A minibinder at the strand edge of a Uma2 family endonuclease

The target was a Uma2 family endonuclease from Actinomycetota, or possibly one domain of it. Its binding site consisted of an exposed β-strand, with loops on either side and a nearby stretch of helix.

Target sequence: MATTMRLTSKQFLEWEGNERHVQLIDGEVVVNSPVLRHQTLVVAICAELRAWTLADPGRRGKVAIEVDTRLDERNVYKPDVWWRSEPRRPASDARHLEGPPDLAVEVSSPSTWRYDLGIKKATYERHGLAELWLVDTDHDLVRVARRSRRRARSFDVALELGRGEKLTSPQLPGFALDLTALFDEA

Starting binder, 90 residues: MSVYDAFTPLIREVQTYPDMQLRIALLGPRVLQLTFDTPNGTLELRYTQDDDGNGTIEEVEVIGDPAKLDEERRLARKDFDAFERYLASQ

The two are predicted to dock like this:
């Protein structure tokens, strides 16, 4: 009875109410209404990652925004920005993606921070996500949760980076995101 | 039409507000819970309809200034009305 009232991932992916900024989190529909600064940060981060992928075409995978990502029967997320390495590059006509990306970026606000990012981070971690960037728009920080190796059982690396620092990743050789420039543009 | 189709107007209206999050939880066939989070605080409401069709609304959680949450109450009542119409159509 109770389980038949919650959406499954299959039902959610087929549902016409599944629009932008609507996600399935632990079987429940979650609706967000992001502000301009959120969208500006998403564009800026995506553009920097895209520039990096294009600097070595065919070897650096794919970056995009907000594609339905099915993690399990009760969770379909739309990461604000995602990157998948070249071996995991999805088909161009995919309507949704299976499993976590190699990097997910979530831009949070006070309305989303406590609830969504706790549950979403735990679910990403359980499903083997290698790296998560949590962009804190209230404090202009990026909190990095990273596995030290592919088979690590948890996000065993935690960083907190802000203005005056550059965000780098072992997965993205040569990539450096200037956080002063990022948060000043937003 | 699934019960979630009845919530589409609320979903779209919520997305006209800055920095609002809505969670829709069906706790049972006649029990709908809505949680709103905004910079003004948190409002969690639960609608329950008994076997005779009598509905009650409970404010399960209120965080922040209750006087600043009236818009969330208005949005919730619209959706509880839509849920009642859905239940009546079954």
């Amino acid at each position: 009875m109770a389980t038949t009232m919650r959406l499954t991932s299959k039902q959610f992916l087929e549902w016409e109410g599944n629009e932008r900024h609507v996600q399935l989190i632990d079987g429940e529909v979650v609706v967000n209404s992001p502000v301009l600064r959120h969208q500006t940060l998403v564009v800026a981060i995506c553009a920097e990652l895209r520039a990096w992928t294009l600097a070595d075409p065919g070897r650096r995978g794919k970056v995009a925004i907000e594609v339905d990502t099915r993690l399990d029967e009760r969770n379909v997320y739309k990461p604000d920005v995602w990157w998948r390495s070249e071996p995991r590059r999805p088909a161009s006509d995919a309507r949704h993606l299976e499993g976590p990306p190699d990097l997910a970026v979530e831009v949070s606000s006070p309305s989303t921070w406590r609830y969504d990012l706790g549950i979403k981070k735990a679910t990403y971690e359980r499903h083997g996500l290698a790296e998560l960037w949590l962009v804190d728009t209230d404090h202009d920080l990026v909190r990095v949760a990273r596995r030290s190796r592919r088979r690590a059982r948890s996000f065993d690396v935690a960083l907190e980076l802000g203005r005056g620092e550059k965000l780098t990743s072992p997965q993205l050789p040569g990539f450096a995101l200037d956080l002063t420039a990022l948060f000043d543009e937003a | 039409m699934s019960v979630y189709d009845a919530f589409t107007p609320l979903i779209r209206e919520v997305q006209t507000y800055p920095d609002m999050q809505l969670r829709i939880a069906l706790l049972g066939p006649r029990v709908l819970q809505l949680t709103f989070d905004t910079p003004n605080g948190t409002l969690e409401l639960r609608y329950t309809q008994d076997d005779d069709g009598n509905g009650t609304i409970e404010e399960v959680e209120v965080i922040g200034d209750p006087a600043k949450l009236d818009e969330e109450r208005r949005l919730a009542r619209k959706d509880f009305d839509a849920f009642e119409r859905y239940l009546a159509s079954q």

All structures and changes in binding described here came from computation, and none was measured.

In the starting model, the binder's first strand paired with the target's through backbone hydrogen bonds, from binder D19, M20, L22 and I24 to target S33, V31 and V29. The binder's first helix lay alongside, over target W15 and V31. Each variant was built on the current lead, initially this design, and compared with it.

V14A+I24A+A25S+L26R was predicted to destabilize the complex and was not kept. Binder A24 preserved the backbone pairing with target V29 but lost the side-chain packing that isoleucine had supplied. Binder S25 added a hydrogen bond to target E28, R26 still rested against target M5, and position 14 remained marginal. Lost nonpolar contact may have outweighed the new bond, although the replacements could not be judged separately.

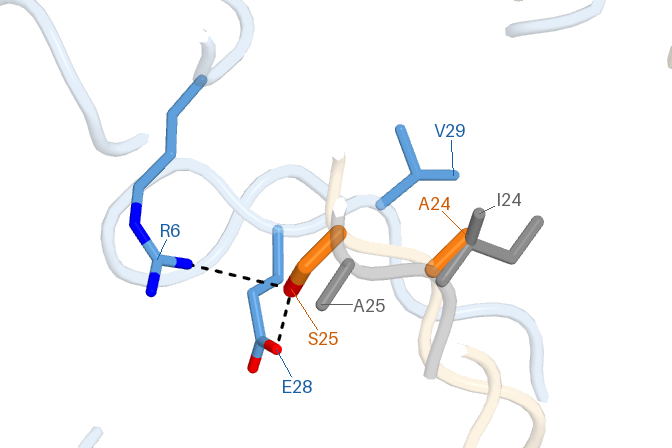
Binder replacements I24A and A25S beside target R6, E28 and V29, with old side chains in gray, new ones in orange and target residues in blue. In every panel, a dashed line is a polar contact in that particular model; the text follows the consensus of the predictions, so the two can differ.

With Y17K+L22V+R23Q+L26M, the prediction was a less stable complex, and the starting design remained the lead. Binder positions 17 and 22 kept their backbone bonds to the target. Binder Q23 still lay against target V30 and Y115 but lacked arginine's hydrogen bond to Y115, while M26 only grazed target M5. The bond from binder D5 to target W15 also disappeared, so several small losses may have added up.

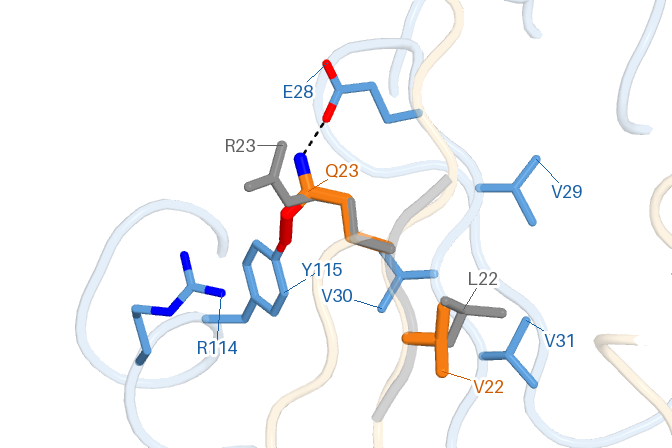
Binder replacements R23Q and L22V with target E28, V29, V30, V31, R114 and Y115.

Y4Q+R12L+D19E+M20F was predicted to destabilize the complex and was set aside. In the binder's helix, Y4 had hydrogen-bonded to the backbone of target M5 and covered L7, W15 and V29. Glutamine made other hydrogen bonds but lost M5 and V29, and leucine at binder position 12 could not sustain the salt bridge to target E19. Binder positions 19 and 20 stayed paired with target S33, but the longer glutamate gave up aspartate's bonds to target S109 and S111, which suggested that reach mattered as well as charge.

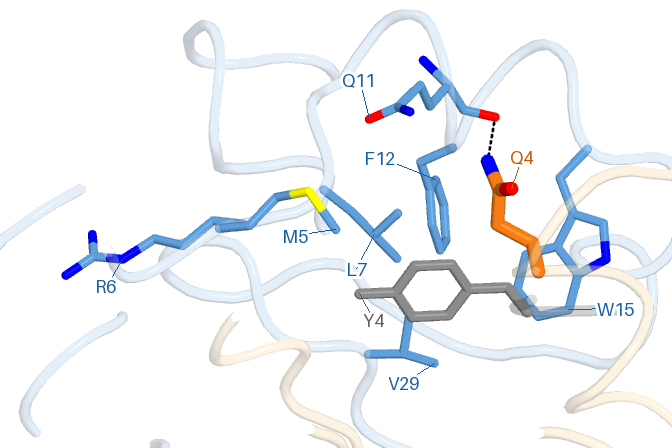
Binder replacement Y4Q among target M5, R6, L7, Q11, F12, W15 and V29.

T8I was predicted to stabilize the complex, and this variant became the current lead. Threonine, in the binder's first helix, had only brushed target W15 and G17. Isoleucine settled against W15, E16 and G17 of that target loop. Both side chains branch at the β-carbon, but isoleucine is longer and has no hydroxyl to satisfy, so it probably filled a gap beside the tryptophan ring and buried more nonpolar surface.

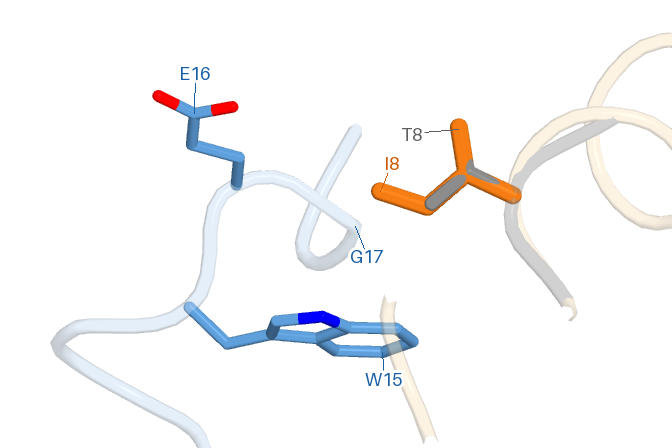
Binder replacement T8I next to target W15, E16 and G17.

Q15N was predicted to destabilize the complex greatly and was dropped. Binder Q15, also in the first helix, had hydrogen-bonded to the backbone of target R20, lain against V31 and bonded through its own backbone to S33. Asparagine made no lasting contact with the target, and several contacts elsewhere loosened. It carries the same amide on a chain one methylene shorter, so the likely explanation was that it could not span the distance.

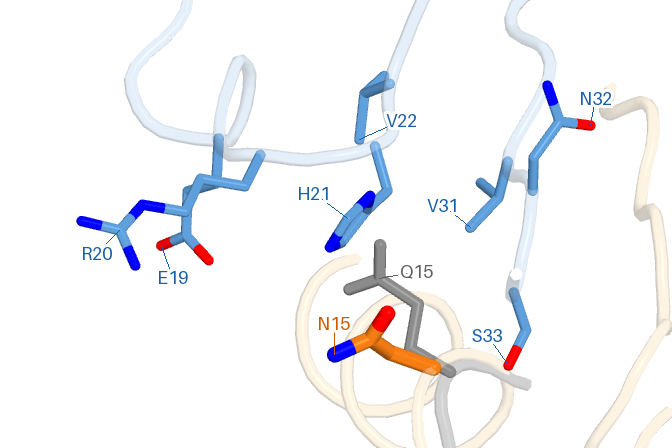
Binder replacement Q15N with target E19, R20, H21, V22, V31, N32 and S33.

A large destabilization was predicted for D19V+M20S+Q21S+L26W, leaving the lead unchanged. Binder positions 19 and 20 both lost their backbone pairing with target S33, and valine could not replace aspartate's bonds to target S109 and S111. Binder S21 gave up target V30 and N32, and both new serines turned toward target W113, while binder W26 met target L7 instead of M5. The new contacts apparently did not compensate for unfastening one end of the strand pair.

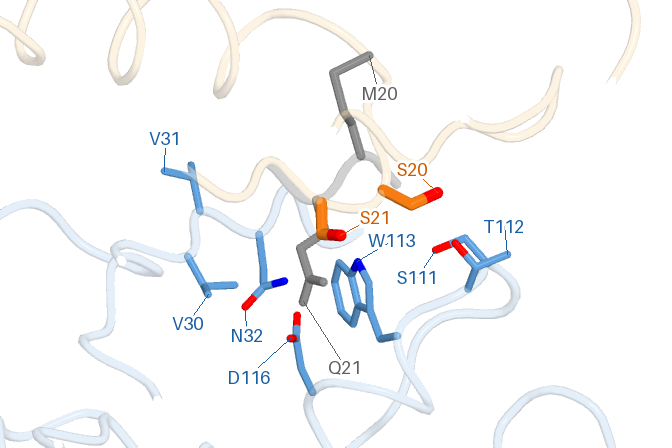
Binder replacements Q21S and M20S near target V30, V31, N32, S111, T112, W113 and D116.

The computed effect of I8L+Y17Q+D19G+Q21R was to destabilize the complex strongly, so it was not carried forward. Binder L8 retained target W15 but missed E16 and G17, and Q17 lost the backbone bond to target S33. Binder G19 kept its strand pairing but had no side chain to offer the target's serines. Binder R21 gained a salt bridge to target D116 and lost the bond to N32, while the neighboring binder R23 let go of target Y115. An attractive new charge pair was evidently not enough to offset the rest.

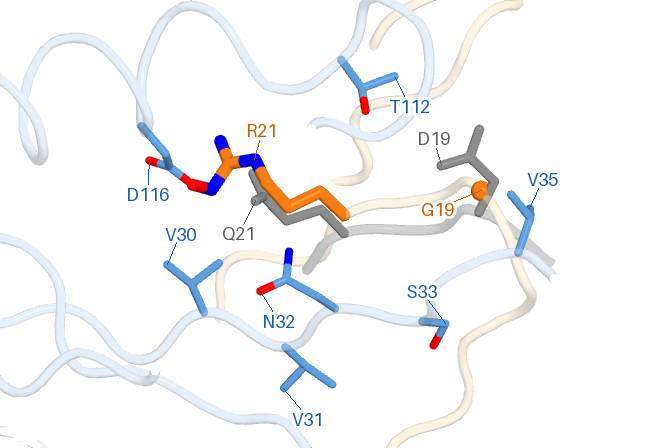
Binder replacements Q21R and D19G with target V30, V31, N32, S33, V35, T112 and D116.

L10V+Y17V+D37T+L45I was predicted to stabilize the complex and took over as the current lead, with I8 retained. Binder positions 10 and 45 made no persistent target contact before or after, and V17, in the loop, kept the backbone bond to target S33. On the binder's second strand, T37 stayed against target S111 but lost the salt bridge that D37 had formed with target R114 in the preceding lead. Elsewhere, binder D19 gained contact with target V35, and binder R23 exchanged its hydrogen bond to target Y115 for a salt bridge to E28. A subtle reseating of the strand may have helped, but the contacts did not single out any replacement.

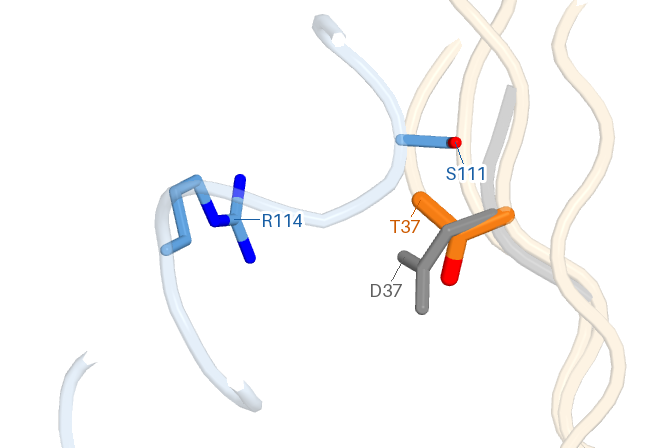
Binder replacement D37T beside target S111 and R114.

V17T+D19E+I24S+L26I was predicted to destabilize the complex severely and was discarded. Its placement on the target was too uncertain for new contacts to be read. In the lead, these binder positions had engaged target S33, the S109 and S111 hydroxyls, V29 and M5. Disturbing both ends of the paired strand at once was a plausible cause.

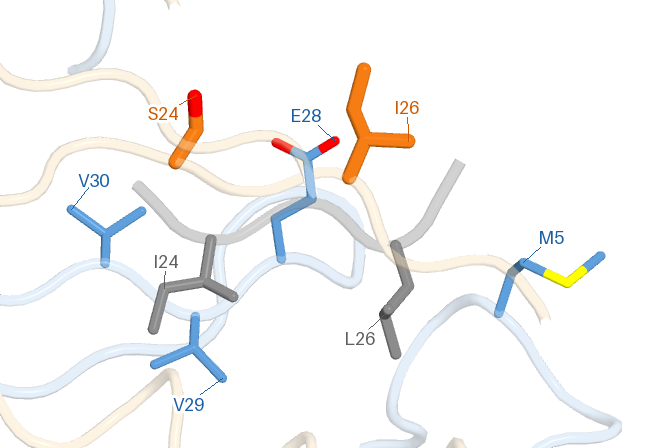
Binder replacements I24S and L26I with target M5, E28, V29 and V30, the variant being superposed on the earlier design's pose.

T37A left the predicted stability of the complex essentially unchanged, and the lead kept its threonine. Binder T37 had rested against target S111, whereas alanine touched the adjacent T112. The threonine hydroxyl therefore seemed to contribute little at this edge of the interface.

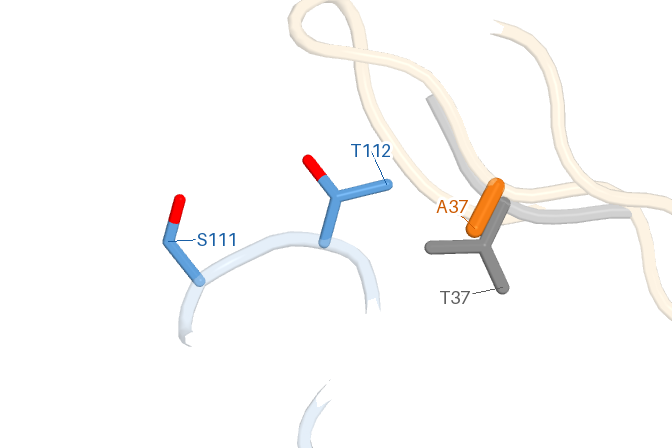
Binder replacement T37A beside target S111 and T112.

For R12S+Q15L+P18V+A25R, the prediction was a far less stable complex, and the lead stood. Binder R12 had formed salt bridges with target E16 and E19, and serine reached neither. Binder L15 made nonpolar contact with target H21 and V31 but had no amide to bond to the backbone of R20. Binder position 18 stayed peripheral, and R25 gained a salt bridge to target E28. The loss of polar anchors along the helix, including the bond from binder Y4 to target M5, probably outweighed that gain.

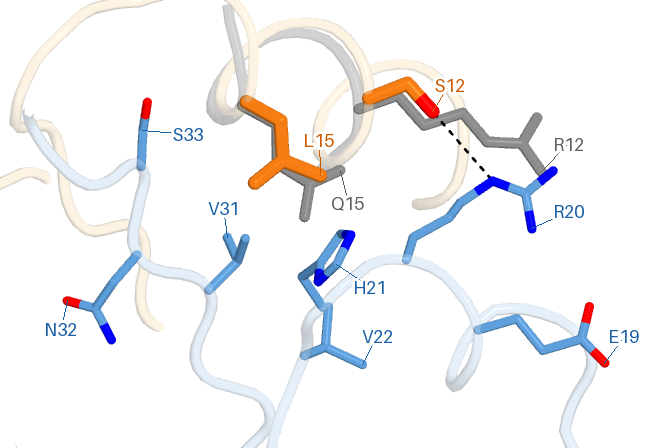
Binder replacements Q15L and R12S with target E19, R20, H21, V22, V31, N32 and S33.

R12L+L22V+A25V+G28P was predicted to destabilize the complex sharply and was not adopted. The binder's new valines preserved the contacts with target V31 and E28, and binder P28 pressed against target M5, which glycine had only skimmed. Binder L12, however, lost the salt bridges to the target's glutamates, and binder Y4 lost its bond to M5. Proline may also have strained the binder's strand, since it restricts the backbone and lacks an amide hydrogen.

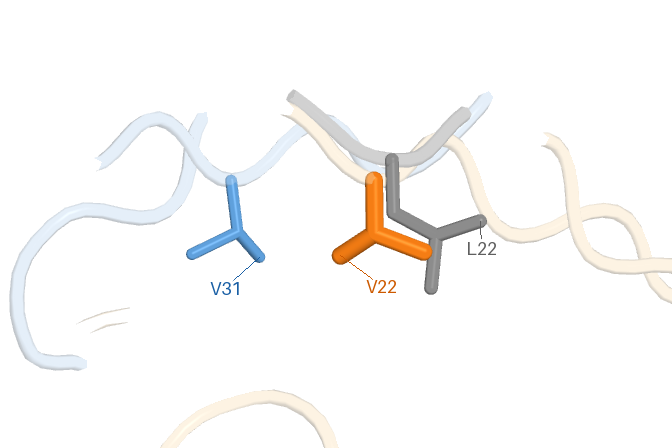
Binder replacement L22V against target V31.

I8V+R12K+P18H+Y86M was predicted to leave the complex much less stable, and it too was set aside. The binder shifted on the target, with V8 meeting target R20 instead of W15, E16 and G17. Binder K12 kept a positive charge but formed neither of arginine's salt bridges. Binder H18 and M86, the latter in the second helix, made no lasting target contact. Shortening the side chains at 8 and 12 together may have loosened the helix's hold on the target loop.

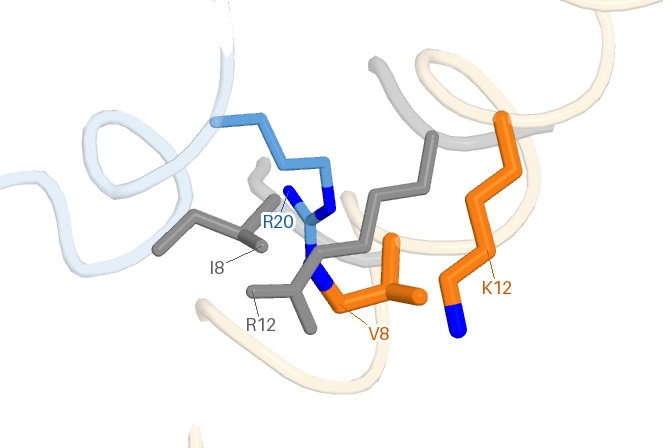
Binder replacements I8V and R12K near target R20, with the old binder superposed on the new pose.

R23E was predicted to destabilize the complex heavily and was rejected. In the lead, this arginine on the binder's first strand had bridged to target E28 and D116 while lying across V30 and Y115. With glutamate the binder adopted a different pose, in which residue 23 only glanced off target T4. A negative charge between two target carboxylates would be expected to repel them, which probably explained the rearrangement.

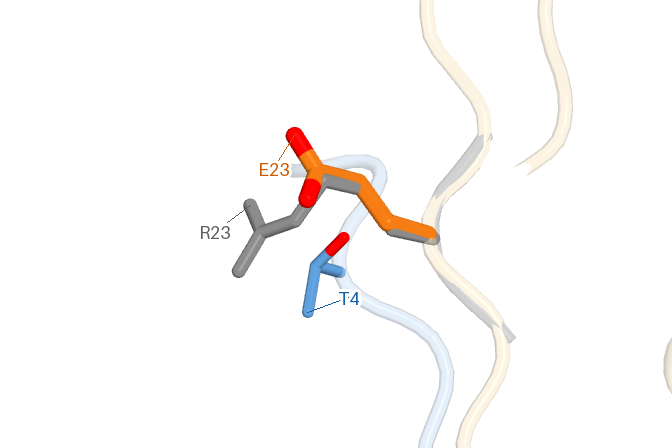
Binder replacement R23E and target T4, with the old binder superposed on the new pose.

P18W+A25H+G28N+P29W gave a large predicted destabilization of the complex and did not displace the lead. Despite their bulk, binder W18, N28 and W29 made only fleeting contacts with target S33, T3 or M5, and H25 lost alanine's close fit against target E28. Binder Y4 lost its bond to target M5, and binder L22 its side-chain contact with target V31. Removing two prolines and a glycine may have altered the binder's backbone, though the contacts did not establish this.

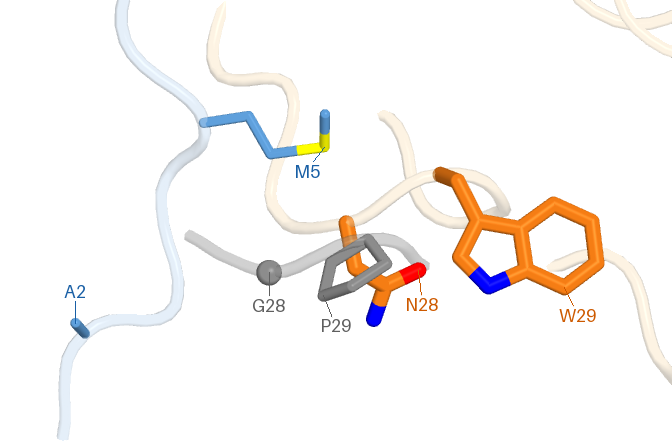
Binder replacements P29W and G28N near target A2 and M5.

The best design overall thus carried T8I+L10V+Y17V+D37T+L45I. It was predicted to form a far more stable complex than the starting binder, and its interface was modelled with confidence.

Final binder: MSVYDAFIPVIREVQTVPDMQLRIALLGPRVLQLTFTTPNGTLEIRYTQDDDGNGTIEEVEVIGDPAKLDEERRLARKDFDAFERYLASQ

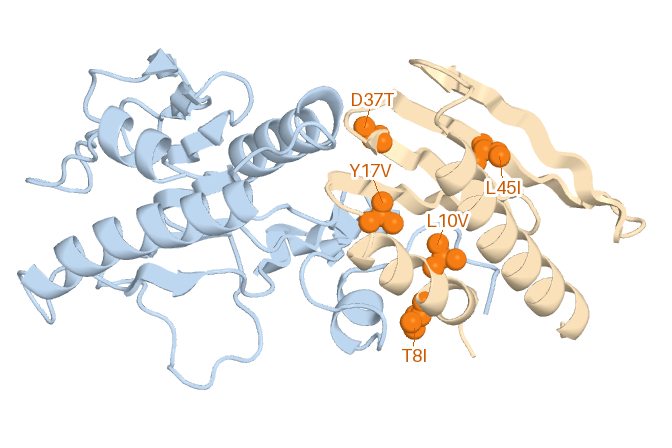
The whole final complex, with the target in pale blue, the binder in pale orange and side chains that differ from the start as orange spheres.

For this target, the predictions favored a binder strand paired with target V29 to S33 and supported by an adjacent helix. The clearest evidence came from single replacements in the binder: isoleucine at 8 to cover target W15 through G17, glutamine at 15 to reach the backbone of target R20, and arginine at 23 to lie between target E28 and D116.

Combined variants pointed, less firmly, to binder Y4 over the target's nonpolar patch, R12 facing target E16 and E19, D19 at target S109 and S111, Q21 beside target V30 and N32, and I24 and L26 against target V29 and M5. Binder position 37 accepted threonine or alanine about equally. The predictions disfavored a negative charge at binder position 23, shortened side chains at the helix's anchoring positions, disruption of the strand pairing, and added bulk at the margins that found no surface to rest on.